# Mutating a minibinder against a Eubacteriales helix-turn-helix protein

Target, a helix-turn-helix conjugative transposon-like domain-containing protein (possibly one domain of it): MQKDSRKNEERLLPFETIKAATEGDVDAMDKILKHYKPYIVKLSIRTDGDKSYIDEDLRERLEAKLIAKTLEFETA

Starting binder, 94 residues: SKELYVKIAKGYINIAKELLPKDVKLSFEYINKAFDVFAEYVKKYSPNGLDYDAHALSLMLLLAYAEIISKASPEDKKEWKKLFQEKYEKVANS

The two are predicted to dock like this:
Amino acid sequence: MQKDSRKNEERLLPFETIKAATEGDVDAMDKILKHYKPYIVKLSIRTDGDKSYIDEDLRERLEAKLIAKTLEFETA
Amino acid sequence: SKELYVKIAKGYINIAKELLPKDVKLSFEYINKAFDVFAEYVKKYSPNGLDYDAHALSLMLLLAYAEIISKASPEDKKEWKKLFQEKYEKVANS
Repeated sequence: MQKDSRKNEERLLPFETIKAATEGDVDAMDKILKHYKPYIVKLSIRTDGDKSYIDEDLRERLEAKLIAKTLEFETA
Repeated sequence: SKELYVKIAKGYINIAKELLPKDVKLSFEYINKAFDVFAEYVKKYSPNGLDYDAHALSLMLLLAYAEIISKASPEDKKEWKKLFQEKYEKVANS
């Protein structure tokens, strides 16, 4: 069981990863998306009455926003 | 309390977002306040790894810093990127 190794890796991404992603590095951007995907999915949950489901349009828009805002950081 | 730190950090983020079209420099001051509360939250409640609230706050902060810095003057952008990197690395490396 690798539960302990996952706990040891639940930290902020290294700033070098963020910097590389802002400069257009696709692998770095993928790391950012993977890191934040559980939180984006949770933000995309909608409730209709007693039922919950993932709003896939919202999830996709939030992921696109993360990509766009990360690239905006570079225009400085 | 733990929950209060999260609420205060989110409050500062919201203030920074509402200020952004009015006063970019003041918006940046409030996002820095939000980051400082987040950093204290991590120090007190997530010493062995970030919990869900810490990760959610870090995402909100990243998005807000990117937007705020993108609207700063060219000279402020350079200084503000450096300040954000310094604050970020203090939490990431601790």

The site ran from a target loop around R11 and L12, past F15 and I18, to helical surfaces spanning H35 to L43 and L62 to F73. The binder met it mainly with helices 3 and 4. All structures and binding effects here were computed, not measured in a lab.

Each trial changed three binder residues in the parent sequence, meaning the best design so far, so explanations involving a single mutation are inferences.

## Trial 1: N48->K + G49->K + L63->I

Loop residues N48 and G49 grazed target K7 and E10, while L63 in helix 3 lay against target L66 and K69. Predicted binding was essentially unchanged, and the parent sequence stayed. K49 reached target E10, but I63 lost target L66, so small effects may have cancelled.

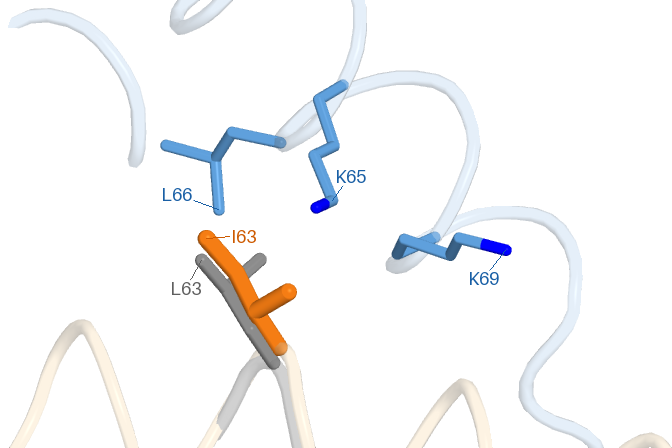
L63->I beside target K65, L66 and K69, with the old side chain gray, the new one orange and target residues blue. Throughout, dashed lines are the polar contacts of just the one model drawn; a bond that most other predictions lack is treated as absent in the text.

## Trial 2: H55->I + F84->V + E89->W

H55 in helix 3 hydrogen-bonded to target H35 and touched E10 and Y39. In helix 4, F84 contacted target F15 and F73, and E89 met F15. The result was a predicted loss, with no reliable binding pose. Isoleucine cannot make histidine's hydrogen bond, and valine may have left a gap.

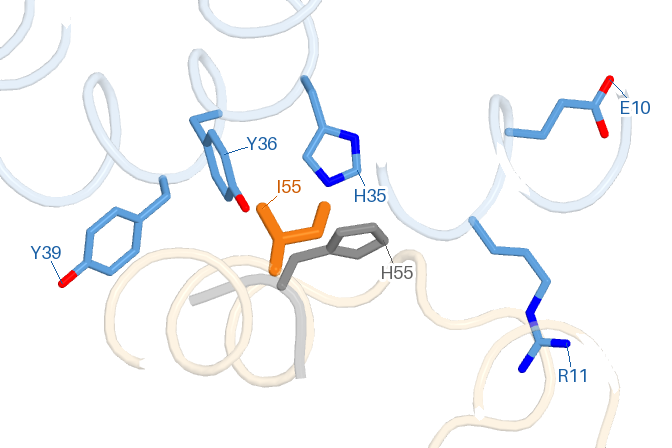
H55->I with target E10, H35 and Y39.

## Trial 3: G49->S + L59->I + A66->Y

G49 brushed target E10. In helix 3, L59 touched target Y36 and L66, and A66 faced target K69 and F73. The prediction hardly moved, and the mutations were dropped. S49 and Y66 added hydrogen bonds to target E10 and T70, while I59 traded target L66 for I40. The added bonds brought no evident net benefit.

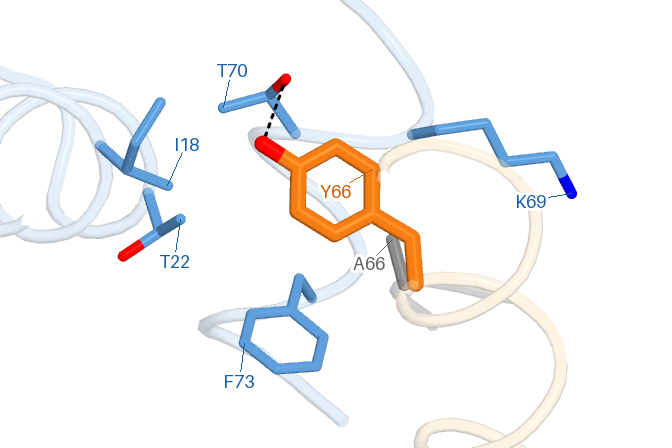
A66->Y near target K69, T70 and F73.

## Trial 4: H55->Q + M60->F + A66->L

Along helix 3, H55 bonded to target H35, M60 had no stable partner, and A66 met target K69 and F73. Together the mutations gave a large predicted gain and became part of the parent sequence.

Q55 kept the bond to target H35 and added one to the R11 backbone. F60 reached target L43, and binder L66 covered target K69, T70 and F73. Glutamine's flexible amide can bridge polar partners, and the larger hydrophobic side chains probably buried more surface, though none was tested alone.

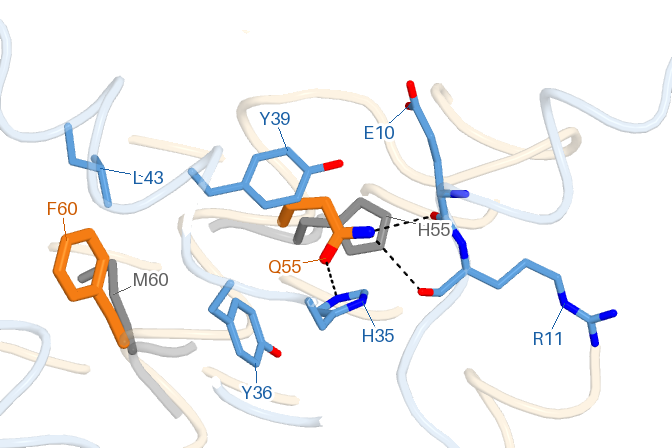
H55->Q and M60->F with target R11, H35, Y39 and L43.

## Trial 5: Q55->E + L59->F + Y88->E

Q55 bridged target R11 and H35, and L59 contacted target Y36, I40 and L66. Y88 in helix 4 nestled among target L12, L13, F15 and I18, bonding to the L13 backbone. A large predicted loss followed. Although F59 touched more residues, the bonds from positions 55 and 88 to target R11 and L13 disappeared. Placing glutamate in a hydrophobic pocket was probably costly too.

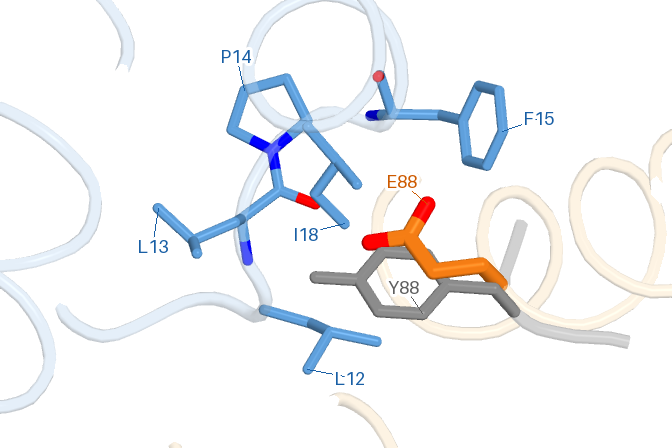
Y88->E among target L12, L13, F15 and I18.

## Trial 6: G49->E + L63->E + Y88->W

G49 skimmed target E10, L63 rested on target K65, L66 and K69, and Y88 filled the pocket by target L13. This set produced a predicted loss. W88 kept the backbone bond but no longer packed against target L13. E63 made only glancing contacts and no salt bridge, suggesting that the target lysines served here as nonpolar surface.

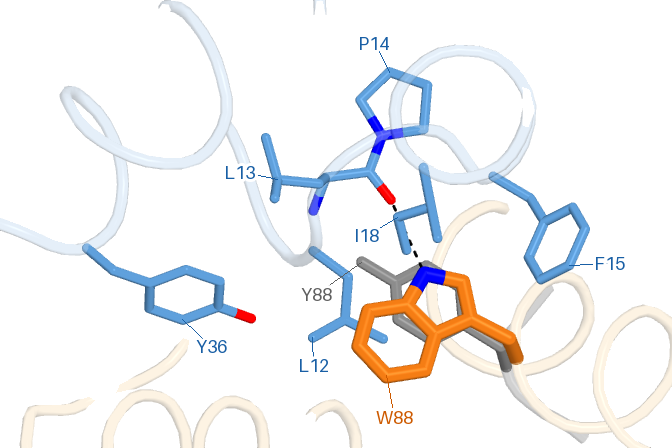
Y88->W with target L12, L13, F15 and I18.

## Trial 7: S58->L + L66->F + A92->I

S58 hydrogen-bonded to target Y36, binder L66 covered target K69, T70 and F73, and A92 touched target L12. The predicted loss was large, and the binder could not be placed with confidence. Losing the serine hydroxyl or crowding the interface could explain it, although position 66 had accepted a ring in trial 3.

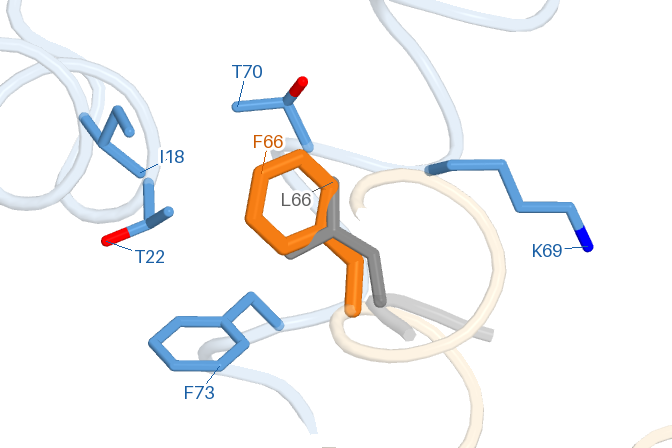
L66->F facing target K69, T70 and F73.

## Trial 8: A56->G + L63->F + L66->K

A56 lightly touched target L43, while binder L63 and L66 lined the target helix from K65 to F73. The mutations caused a large predicted loss and left the pose uncertain. Glycine may have weakened helix 3, phenylalanine may have been too bulky, and K66 could have repelled target K69.

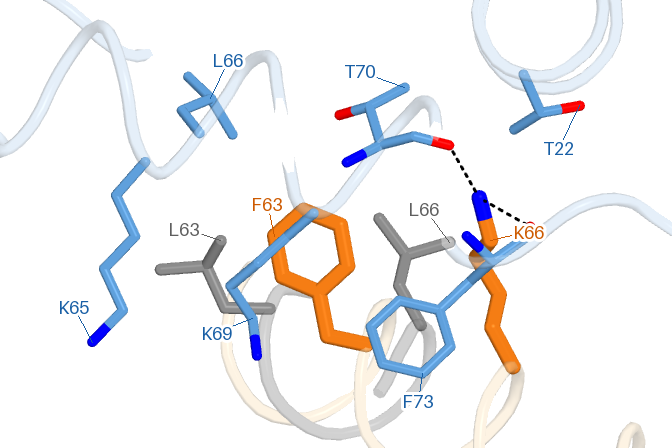
L63->F and L66->K along target K65, L66, K69 and F73.

## Trial 9: L50->K + L59->I + F60->W

Loop residue L50 paired backbones with target E10 and touched L12. L59 met target Y36, I40 and L66, and F60 met target L43. This came out as a predicted loss. K50 gave up both loop interactions, and I59 retained only target Y36, apparently outweighing W60's added contact with target L62.

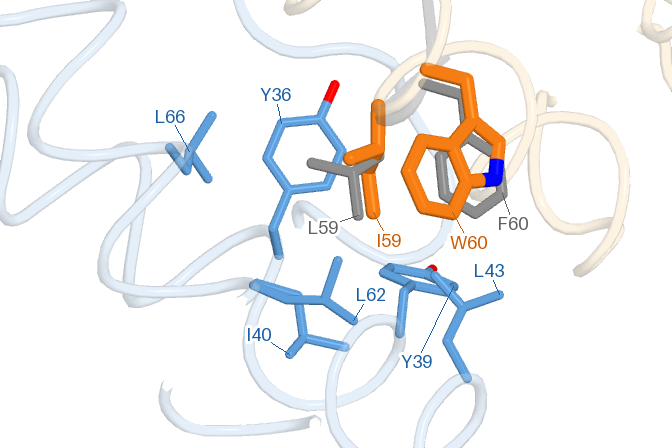
L59->I and F60->W with target Y36, I40, L43 and L62.

## Trial 10: F60->S + Q85->K + Y88->L

F60 leaned on target L43, Q85 on target F15, and Y88 on the pocket by target L13. There was a large predicted loss, without a dependable pose. Serine likely covered too little surface, and leucine lacks both the ring and the hydroxyl of tyrosine.

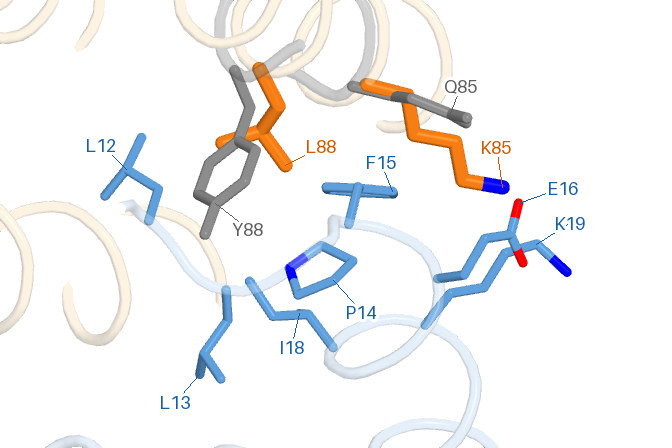
Y88->L and Q85->K, overlaid on the parent sequence's pose, near target L13, F15 and I18.

## Trial 11: F38->E + N48->D + I69->L

F38 in helix 2 touched target L12, N48 had no lasting contact, and I69 met target F73. The variant showed a large predicted loss. L69 still reached target F73, but E38 and L50 both lost target L12, and the backbone pairing with target E10 broke. The new acids may have displaced the binder loop.

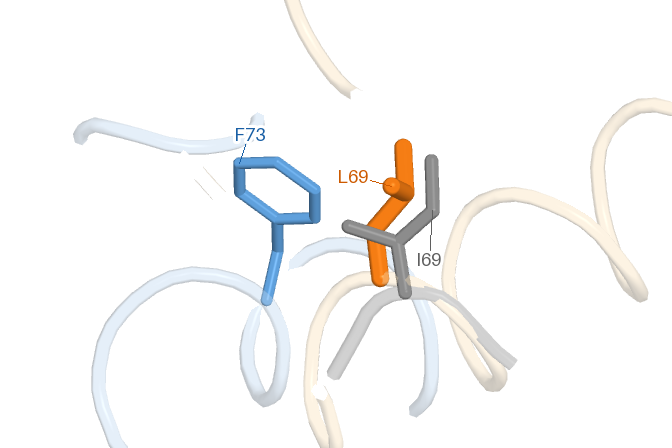
I69->L beside target F73.

## Trial 12: L62->V + E67->R + Q85->F

Binder L62 contacted target I18, E67 formed a salt bridge with target K69, and Q85 lay on target F15. A large predicted loss resulted, with no trustworthy model of the complex. Arginine presumably turned attraction into repulsion, and valine may have fallen short of target I18.

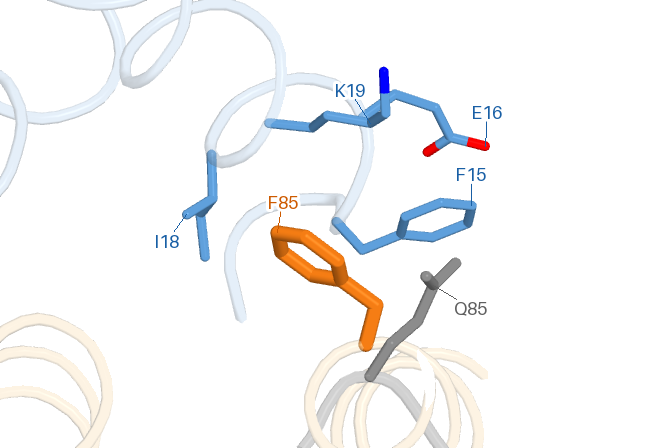
Q85->F near target F15, E16, I18 and K19.

## Trial 13: N48->D + Q85->I + A92->G

N48 lacked a steady partner, while Q85 and A92 touched target F15 and L12, respectively. The outcome was a large predicted loss. I85 kept its contact, but G92 scarcely reached target L12, and L50 let go of target E10 and L12. The same loop contacts vanished in trial 11, casting suspicion on the shared N48->D.

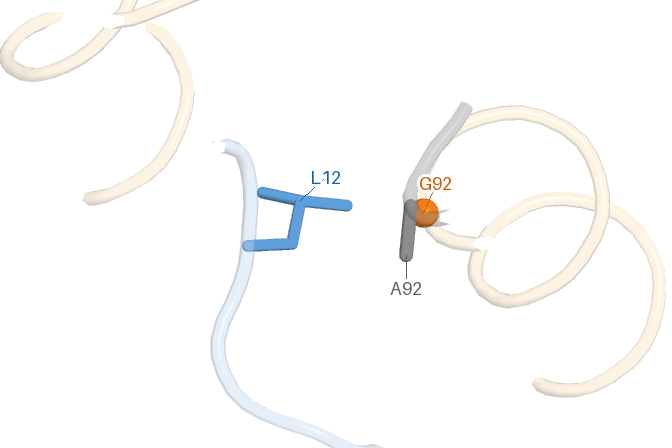
A92->G beside target L12.

## Trial 14: Q55->N + F60->M + L83->E

Q55 bonded to target R11 and H35, F60 touched target L43, and L83 in helix 4 made no stable contact. These mutations led to a predicted loss. N55 bonded to target Y39 instead, M60 lost target L43, and E83 found no partner. Asparagine was probably too short to replace glutamine's bridge.

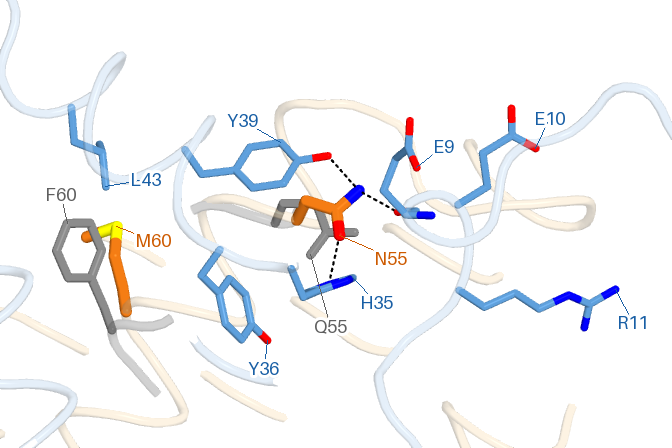
Q55->N and F60->M with target R11, H35, Y39 and L43.

## Trial 15: Y52->Q + I69->Q + K81->N

Y52 rested against target Y39 and K42. I69 and K81 both touched target F73, with K81 also salt-bridging to target E74. The predicted loss was large, and no convincing pose emerged. Three polar amides likely stripped packing from both ends of helix 3 and removed the charge pair.

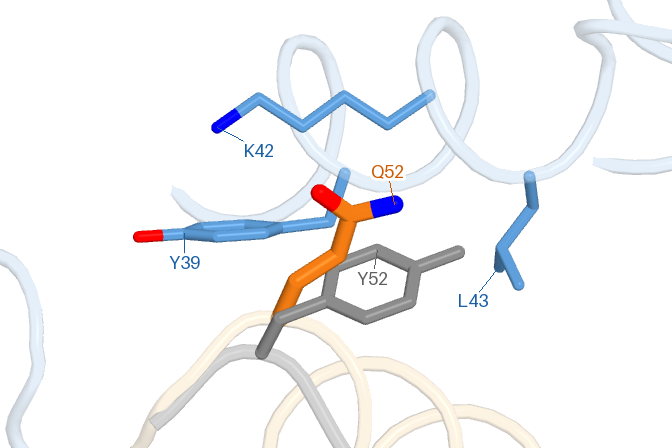
Y52->Q near target Y39, K42 and L43.

## Trial 16: F38->Y + Q85->M + Y88->K

F38 met target L12, Q85 met target F15, and Y88 touched both. The trial ended in a large predicted loss with an unresolved binding mode. Lysine in the hydrophobic pocket was a plausible cause, since every set replacing Y88 had fared worse.

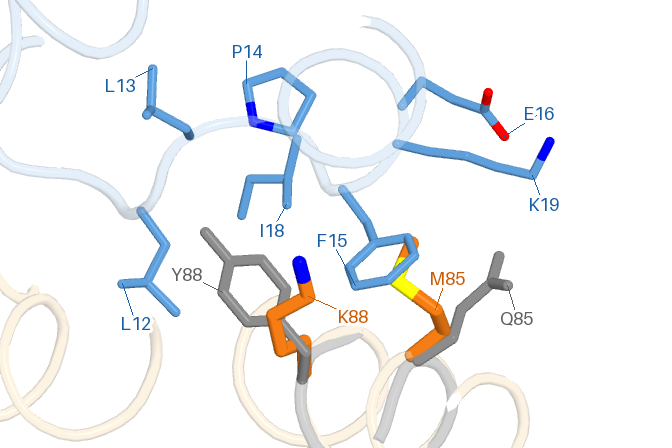
Y88->K and Q85->M, superimposed on the parent sequence's pose, with target L12, L13, F15 and I18.

## Trial 17: K17->E + I31->L + L63->I

K17 in helix 1 and I31 in helix 2 had no persistent target contacts, while L63 touched target K65, L66 and K69. This combination brought a predicted gain and became the parent sequence.

I63 kept target K65 and L66, and neither E17 nor L31 gained a partner, so the contacts did not explain the result. L63->I had also been in the neutral trial 1. Longer-range electrostatics may have helped, as binder K17 had approached target K65 in trial 6.

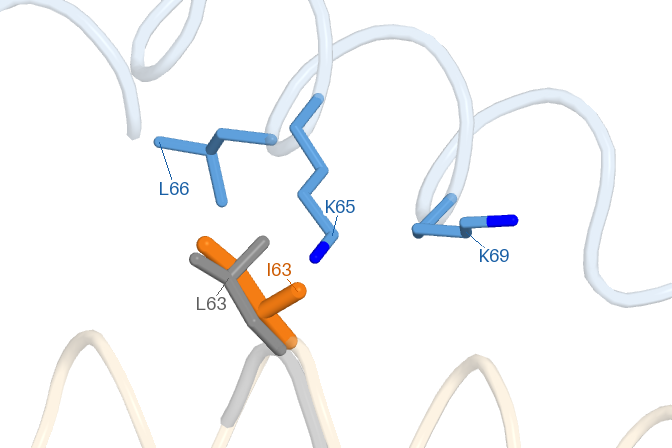
L63->I against target K65, L66 and K69.

## The final design and what this target wants

The best design carried H55->Q + M60->F + A66->L and K17->E + I31->L + L63->I. It showed a large predicted gain over the start and a confidently modelled interface.

Final sequence: SKELYVKIAKGYINIAEELLPKDVKLSFEYLNKAFDVFAEYVKKYSPNGLDYDAQALSLFLLIAYLEIISKASPEDKKEWKKLFQEKYEKVANS

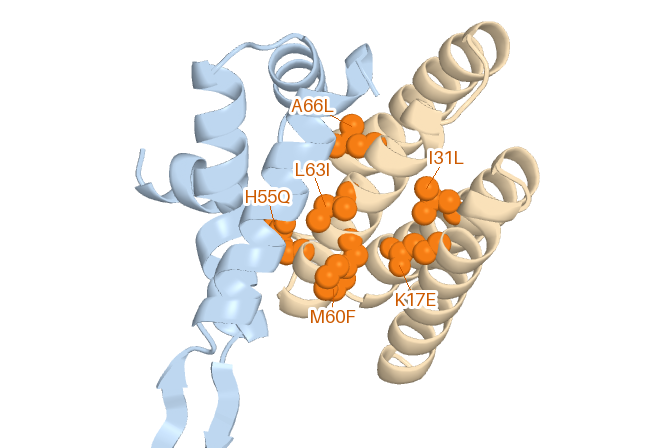
The final complex, with the target pale blue, the binder pale orange and mutated side chains as orange spheres.

The predictions favored a hydrophobic face on binder helix 3: Y52, L59 and F60 against target Y36 to L43, L62 against target I18, and aliphatic residues at 63, 66 and 69 along target K65 to F73. They also favored Y88 in the pocket by target L13, with nonpolar L50, V91 and A92 around target L12.

The preferred polar contacts were Q55 bridging target H35 and the loop backbone, S58 bonding to target Y36, L50's backbone pairing with target E10, and E67 and K81 forming salt bridges with target K69 and E74.

With the caveat that mutations always came in groups, the predictions argued against replacing Y88, shortening Q55, reversing E67's charge, putting acids at 38 or 48, introducing glycine into the contact helices, or charging the hydrophobic positions 50, 63 and 66.